A binder at this site has to cover exposed aromatic and aliphatic side chains while also satisfying the hydroxyls and backbone groups among them, with charged residues of both signs close by. The target is an HTH deoR-type domain-containing protein, possibly just one domain of it, and the binder is a 124-residue nanobody. All structures here are computed, as is every verdict on whether a replacement helps, harms or preserves binding; nothing is measured.

Target sequence: MGVLKIESDSLKHLTSLIEKLVSQKDERRIGRAEFAHLLNIEPETLDRKIRDGLITRPFKDGRKSYWFSSYVQTIVKDTTNSANIATE

Starting nanobody: QVQLVESGGSLVQPGGSLRLSCAASGRAAAFYTVGWFRQAPGKEREFVAAINGNGDRTNYADSAKGRFTLSRDNTKNTVYLQMNSLKPDDTAVYYCAASAMQSSGWRVETADYWGQGTQVTVSS

Predicted complex (target, then binder):
Amino acid sequence: MGVLKIESDSLKHLTSLIEKLVSQKDERRIGRAEFAHLLNIEPETLDRKIRDGLITRPFKDGRKSYWFSSYVQTIVKDTTNSANIATE
Amino acid sequence: QVQLVESGGSLVQPGGSLRLSCAASGRAAAFYTVGWFRQAPGKEREFVAAINGNGDRTNYADSAKGRFTLSRDNTKNTVYLQMNSLKPDDTAVYYCAASAMQSSGWRVETADYWGQGTQVTVSS
Repeated sequence: MGVLKIESDSLKHLTSLIEKLVSQKDERRIGRAEFAHLLNIEPETLDRKIRDGLITRPFKDGRKSYWFSSYVQTIVKDTTNSANIATE
Repeated sequence: QVQLVESGGSLVQPGGSLRLSCAASGRAAAFYTVGWFRQAPGKEREFVAAINGNGDRTNYADSAKGRFTLSRDNTKNTVYLQMNSLKPDDTAVYYCAASAMQSSGWRVETADYWGQGTQVTVSS
């Protein structure tokens, strides 16, 4: 019986629907420290990824740097699915 | 979510020019690298060109250098691919793609979102 496989496919579908609903409602501003925390890396590692062109530069609101939450969520998902997640 | 809509594909004569458009929707679209891939019949989808979210870095495949130019219009959230000196070998379906990860070496598997494609045919 493929129960585990069916639940995994359903979880992926549900995750996609939740992400779509979140992005349709509002964007939340995610700062440097929170972004690094969500990636389970140090903020300085996030800085290197931005400098290396792997993550886009943030928008500015005065002195505060931020990214929109849907972008951050996509980076987290891509990093989780990548063979490179272990390097950080 | 980012949604991408391509337009501008057409039939043109060799040596002609064509401009493709990729309209991106969503408030976060400006963070994404947007690029173009193409797929000719019987061939794999291949990278053509990309422009990063900030608009200050562009990358072109060797087949596109010197003939194709990318630009972004921040007011319309649209990326344009100007294709000049078109050759029959440029015949393909052209796909717009967006990637949250900002990589100079784009591959098909790294794109997060795809458009529907627009047909470009270069023939006399």

Residues are numbered sequentially along each chain, not by an antibody scheme. In the starting model, CDR1 lies against target F59, W67, F68 and Y71, CDR2 sits by target R57, and CDR3 meets target L54, T56 and the helix bearing Y71, T74, I75 and D78. Each variant is made from the current lead, initially this design, and compared with it.

## Variant 1: Y32N

The CDR1 replacement Y32N scores below the current lead. The tyrosine rests against target Y71 and hydrogen-bonds to target T74, whereas the asparagine variant cannot be placed reliably. Asparagine is still polar, but it probably lacks the reach and flat surface that this helix face calls for. Y32 stays.

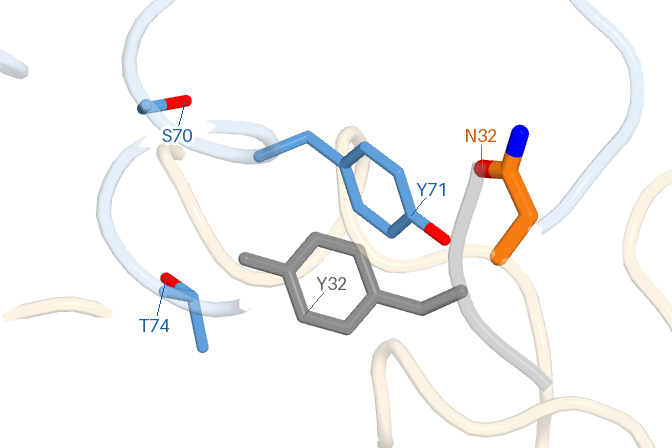
Y32N overlaid on the lead's pose near target S70, Y71 and T74, with the old side chain gray, the new one orange and target residues blue. The close-ups each come from a single predicted structure, whose polar contacts are dashed; the text follows the consensus of the predictions, so the two can differ.

## Variant 2: A100E

In CDR3, A100E is predicted to destabilize the complex. The alanine nestles among target Y71, T74 and I75, and its backbone hydrogen-bonds to that tyrosine. No dependable pose emerges with glutamate. A long, charged side chain is plausibly hard to fit, and costly to strip of water, in so close a space. The replacement is dropped.

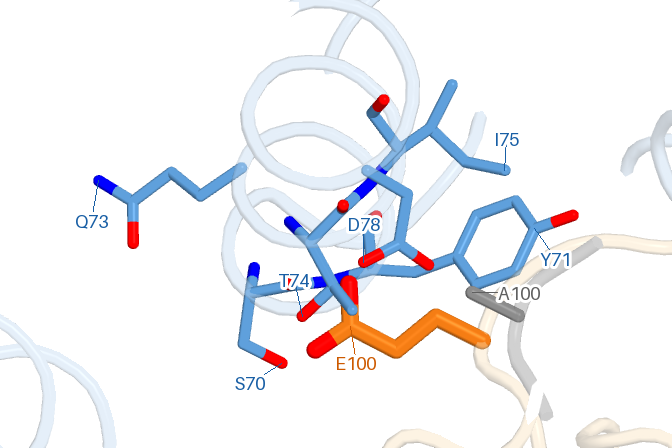
A100E superimposed on the lead's pose, with target Y71, T74, I75 and D78.

## Variant 3: A100P

A100P, at the same position, is inferior by the score, and its binding geometry is uncertain. Proline is compact and nonpolar, but it restricts the backbone and has no amide hydrogen. It may therefore upset the main-chain hydrogen bond that alanine makes to target Y71. The current lead keeps alanine.

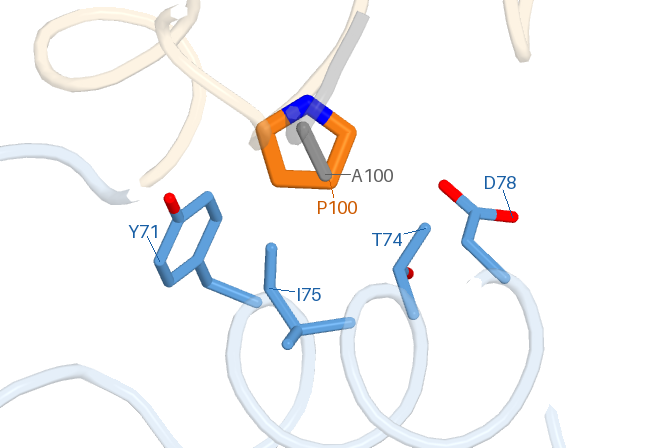
A100P laid onto the lead's pose beside target Y71, T74 and I75.

## Variant 4: N54L and D112E

Together, N54L in CDR2 and D112E in CDR3 score below the current lead. Binder N54 touches target R57, while binder D112 touches target T74 and lies near the like charge of target D78. Leucine removes a polar group, and glutamate lengthens the acid without removing its charge. Either could be responsible, and there is no trustworthy pose to consult. Neither is kept.

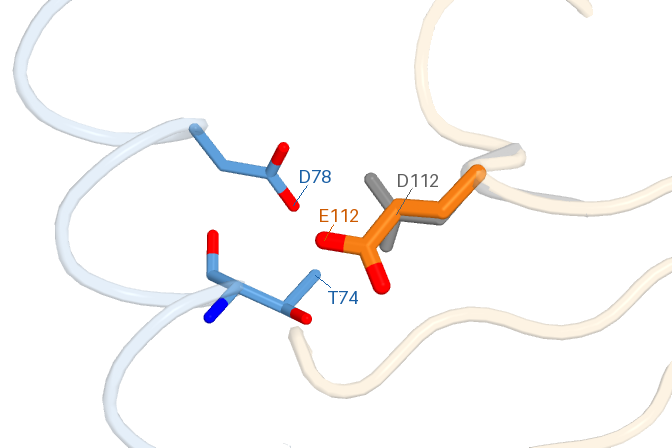
D112E overlaid on the lead's pose, with target T74 and D78.

## Variant 5: R57D

The score ranks the CDR2 replacement R57D as inferior. Binder R57 lies close to the target's own R57, so reversing the charge might seem to turn repulsion into attraction. Yet the aspartate variant has no well-defined placement, and the contacts do not explain the loss. A pair of like charges is not always an easy repair, and arginine stays.

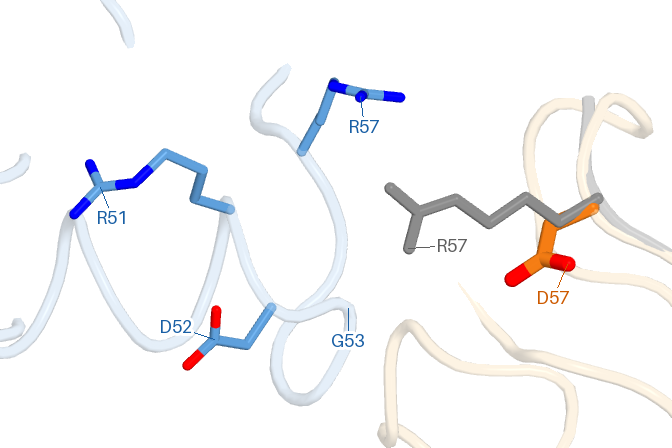
Binder R57D placed on the lead's pose near target R51, D52 and R57.

## Variant 6: M101K

With M101K in CDR3, the complex is predicted to be less stable. Methionine lies against target I75 and D78. Lysine could in principle pair with that aspartate, but no reliable model supports such a salt bridge. The cost of partly burying a charge may outweigh any attraction. Methionine is retained.

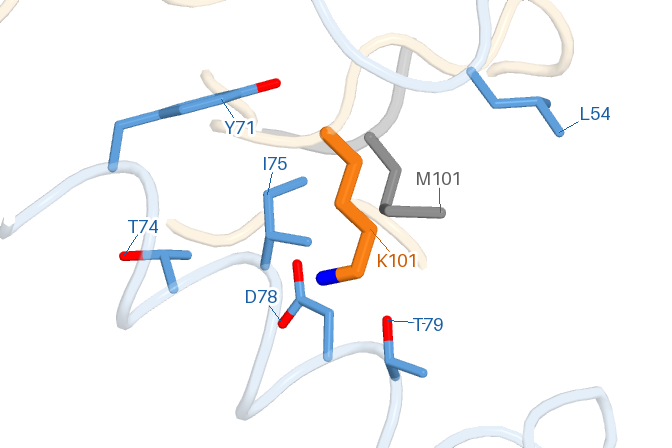
M101K superimposed on the lead's pose, with target I75, D78 and T79.

## Variant 7: Y113D

Y113D in CDR3 scores about level with the current lead. The tyrosine only grazes target T74, and the aspartate makes no lasting contact with the target. In this background there seems to be little to lose at the position, even with a drastic change in chemistry. The current lead is unchanged.

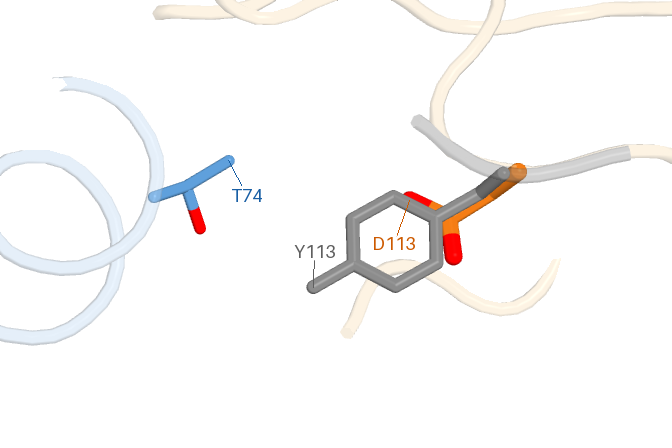
Y113D beside target T74.

## Variant 8: F31Q and Q102F

Pairing F31Q in CDR1 with Q102F in CDR3 leaves predicted stability essentially unchanged. Binder F31 contacts target T56, F59, W67, F68 and Y71. Glutamine preserves most of that packing and hydrogen-bonds to the backbone of target F68, though the main-chain bond to target T56 goes. Binder F102 keeps the backbone-to-backbone bond with target L54 but gives up packing against target L54 and T56. The replacements may each be neutral or may cancel, and the pair is not adopted.

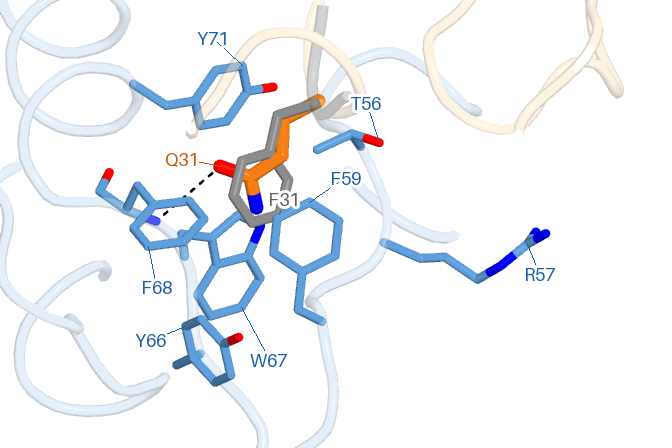
F31Q among target T56, F59, W67, F68 and Y71.

## Variant 9: Q102P

Q102P in CDR3 scores below the current lead. The glutamine touches target L54 and T56 and pairs its backbone with that of L54. The proline variant's pose is unresolved, but a likely cause is the loss of this pairing, since proline, unlike phenylalanine, alters the main chain itself. Q102 remains.

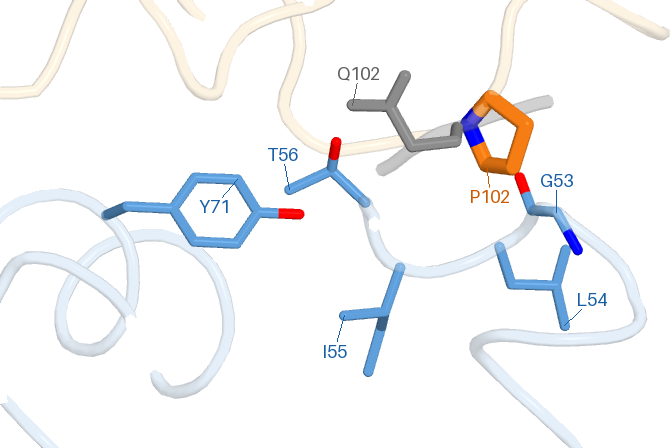
Q102P laid onto the lead's pose near target G53, L54, I55 and T56.

## Variant 10: A28Q

The CDR1 replacement A28Q is predicted to destabilize the complex. Alanine only brushes target E27, F68, S70 and Y71, and the glutamine variant cannot be positioned with confidence. Light contact need not mean spare room: a small residue with several neighbors may have nowhere to grow. Alanine is kept.

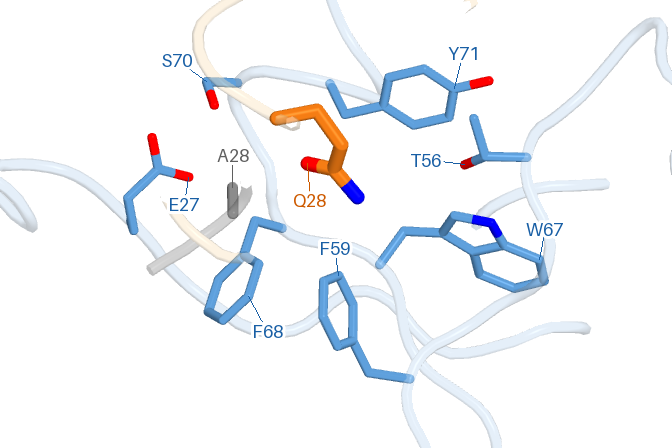
A28Q with target E27, F68, S70 and Y71.

## Variant 11: Y32L and Q102V

A variant carrying Y32L in CDR1 and Q102V in CDR3 is inferior by the score and yields no reliable pose. Leucine removes the ring that meets target Y71 and the hydroxyl that bonds to target T74. Valine puts a short, branched side chain where glutamine lies along target L54 and T56. The two effects cannot be separated, and both replacements are discarded.

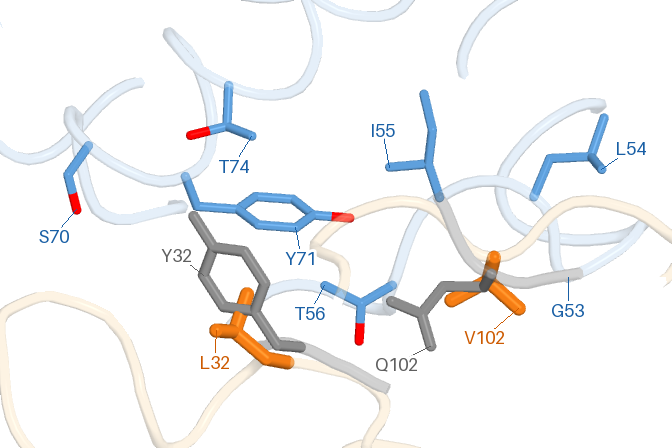
Y32L and Q102V overlaid on the lead's pose, with target L54, T56, Y71 and T74.

## Variant 12: Y32F

Y32F in CDR1 scores above the current lead. The hydrogen bond to target T74 disappears with the hydroxyl, and the ring now packs against both target Y71 and T74. Read alongside the asparagine result, this suggests that the ring is what matters. A hydrogen bond at an interface does not always repay the cost of taking its partners out of water. This variant becomes the current lead.

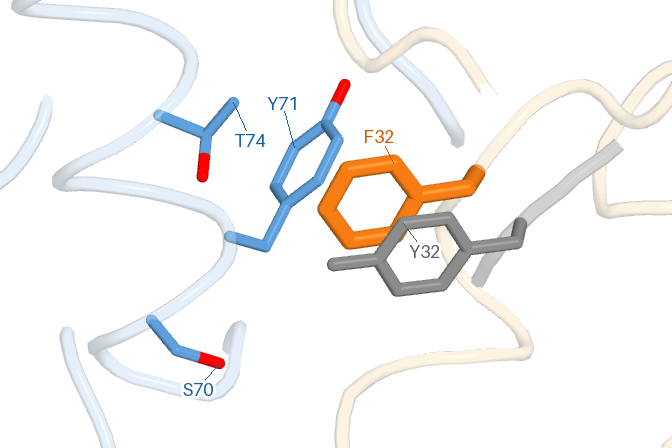
Y32F beside target S70, Y71 and T74.

## Variant 13: F31Q and S103R

F31Q in CDR1 and S103R in CDR3 are together predicted to stabilize the complex. Binder Q31 loses the ring's packing against target P58 and F68 but hydrogen-bonds to the F68 backbone. It retains contact with target T56, F59, W67 and Y71, including the main-chain bond to T56. Binder S103 scarcely reaches target L54, and R103 finds no steady partner here.

Elsewhere, binder A28 settles against target F68 and binder Y113 gains a hydrogen bond to target T74. Neither replacement is tested alone, so the credit belongs to the pair, and both are carried forward.

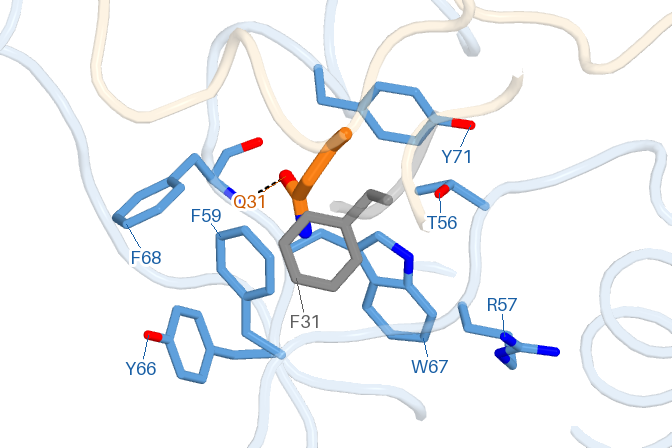
F31Q with target T56, F59, W67, F68 and Y71.

## Variant 14: Q31H

Q31H in CDR1 scores far below the current lead. The local contacts do not explain it, since histidine keeps those of glutamine and adds packing against target F68. The losses lie elsewhere: binder A28 leaves target F68, binder Q102 loses its backbone bond to target L54, and binder Y113 loses its bond to target T74. Histidine may satisfy its own partners only by shifting how the loops sit. Q31 stays.

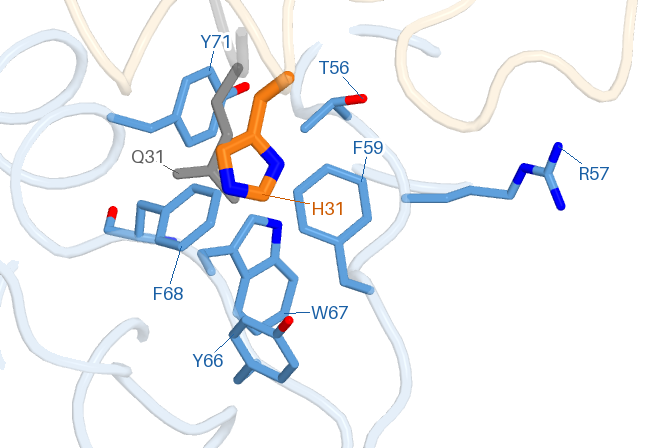
Q31H among target T56, F59, W67, F68 and Y71.

## Variant 15: F32Y and Q102F

Combining F32Y in CDR1 with Q102F in CDR3 is inferior by the score. Tyrosine trades packing on target T74 for a hydrogen bond, and binder F102 keeps the backbone bond to target L54 while losing packing on target G53 and L54. CDR2 gains hydrogen bonds to target D52, T56 and R57, but the bonds from binder Q31 to target T56 and from binder Y113 to target T74 vanish. The result fits the earlier preference for F32, although Q102F may contribute. Neither is adopted.

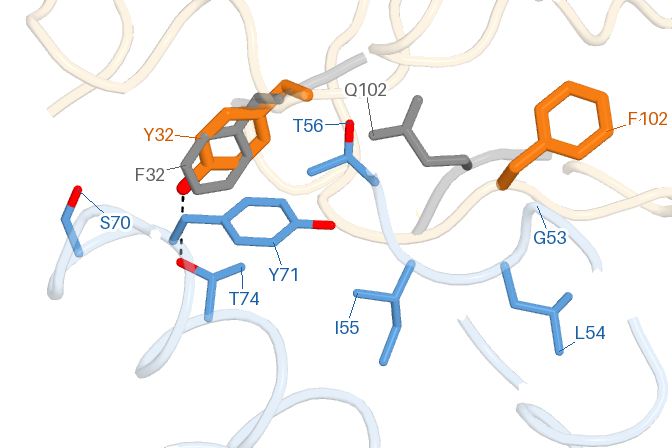
F32Y and Q102F near target G53, L54, T56, Y71 and T74.

## Variant 16: G26D and F32L

The CDR1 pair G26D and F32L is predicted to destabilize the complex severely, and no credible pose results. Binder G26 only skims target Q24, while binder F32 lies against target Y71 and T74. Leucine again removes the aromatic ring, and aspartate may bring a negative charge near target E27. Either or both could be at fault, so the cause stays open and the current lead stands.

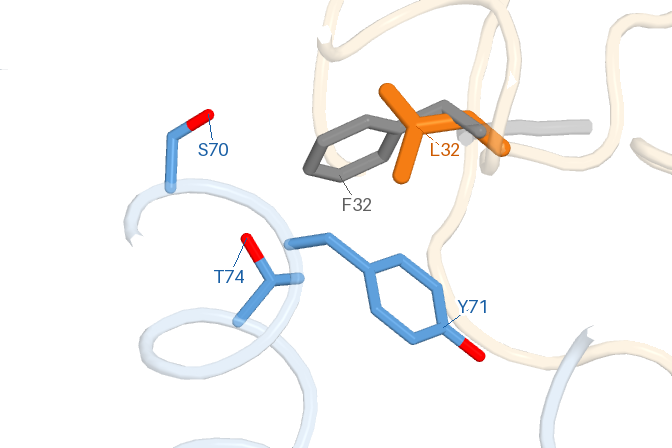
F32L beside target S70, Y71 and T74.

## Variant 17: T110N

T110N in CDR3 makes no appreciable difference to the score. Neither threonine nor asparagine holds a persistent contact with the target, which fits a neutral exchange between small polar residues. The current lead keeps T110.

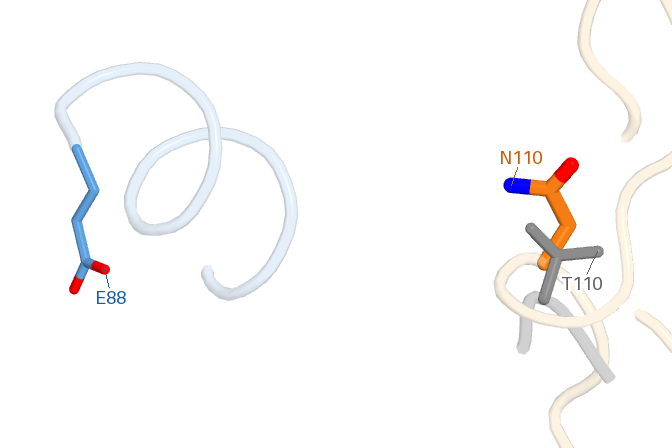
T110N shown with target E88.

## Variant 18: G26S

G26S in CDR1 scores far above the current lead. Where glycine only skims target Q24, serine hydrogen-bonds to target E27. Binder N54 also gains a bond to the backbone of target R57, and binder Y113 packs against target T74, although binder M101 loses touch with target I75. A small, neutral hydrogen-bond donor suits a neighboring carboxylate as aspartate would not, and replacing glycine may also steady the loop. The replacement is kept.

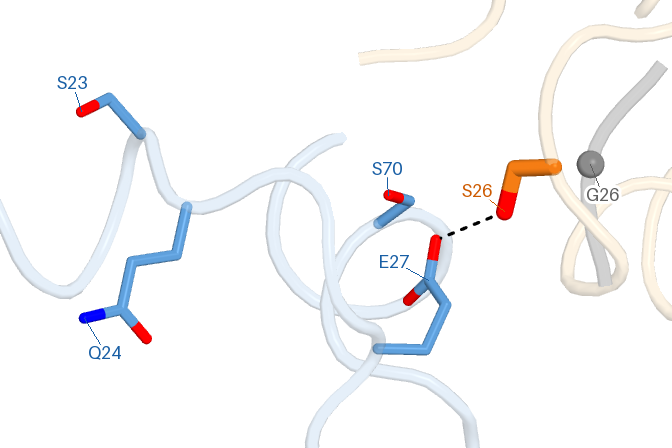
G26S with target S23, Q24, E27 and S70.

## The resulting design

Variant 18 is the best design overall. It carries G26S, F31Q, Y32F and S103R, scores far above the starting nanobody, and has a confidently predicted interface.

Final sequence: QVQLVESGGSLVQPGGSLRLSCAASSRAAAQFTVGWFRQAPGKEREFVAAINGNGDRTNYADSAKGRFTLSRDNTKNTVYLQMNSLKPDDTAVYYCAASAMQRSGWRVETADYWGQGTQVTVSS

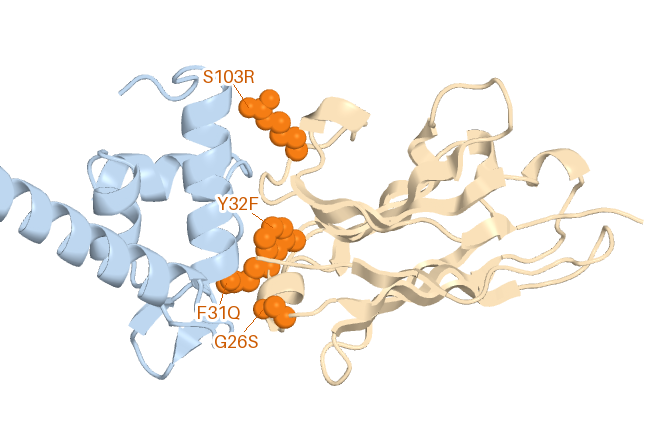
The whole final complex, with the target pale blue, the binder pale orange and the side chains that differ from the start as orange spheres.

## What this target wants

In CDR1, the predictions favor a small hydrogen-bond donor at position 26, facing target E27, and alanine at 28, against target F68. At 31, glutamine lies among the target's aromatic residues and bonds to the F68 backbone; phenylalanine is also accommodated, but histidine fares much worse. Position 32 is best served by a plain aromatic ring against target Y71 and T74.

In CDR3, the models favor alanine at 100, tight against the target helix, methionine over lysine at 101, and a residue at 102 whose backbone can pair with target L54. In the final model, binder R103 also touches target L54, binder Y113 bonds to target T74, and binder N54 in CDR2 bonds to the backbone of target R57, though the separate value of these contacts is not established.

The predictions argue against proline at binder positions 100 and 102, a long polar side chain at 28 or 100, and loss of the ring at 32. They also discourage choosing a charge merely because its opposite is nearby, as with aspartate at binder position 57 or lysine at 101. What they favor at this site is close packing, supported by well-placed hydrogen bonds from uncharged groups.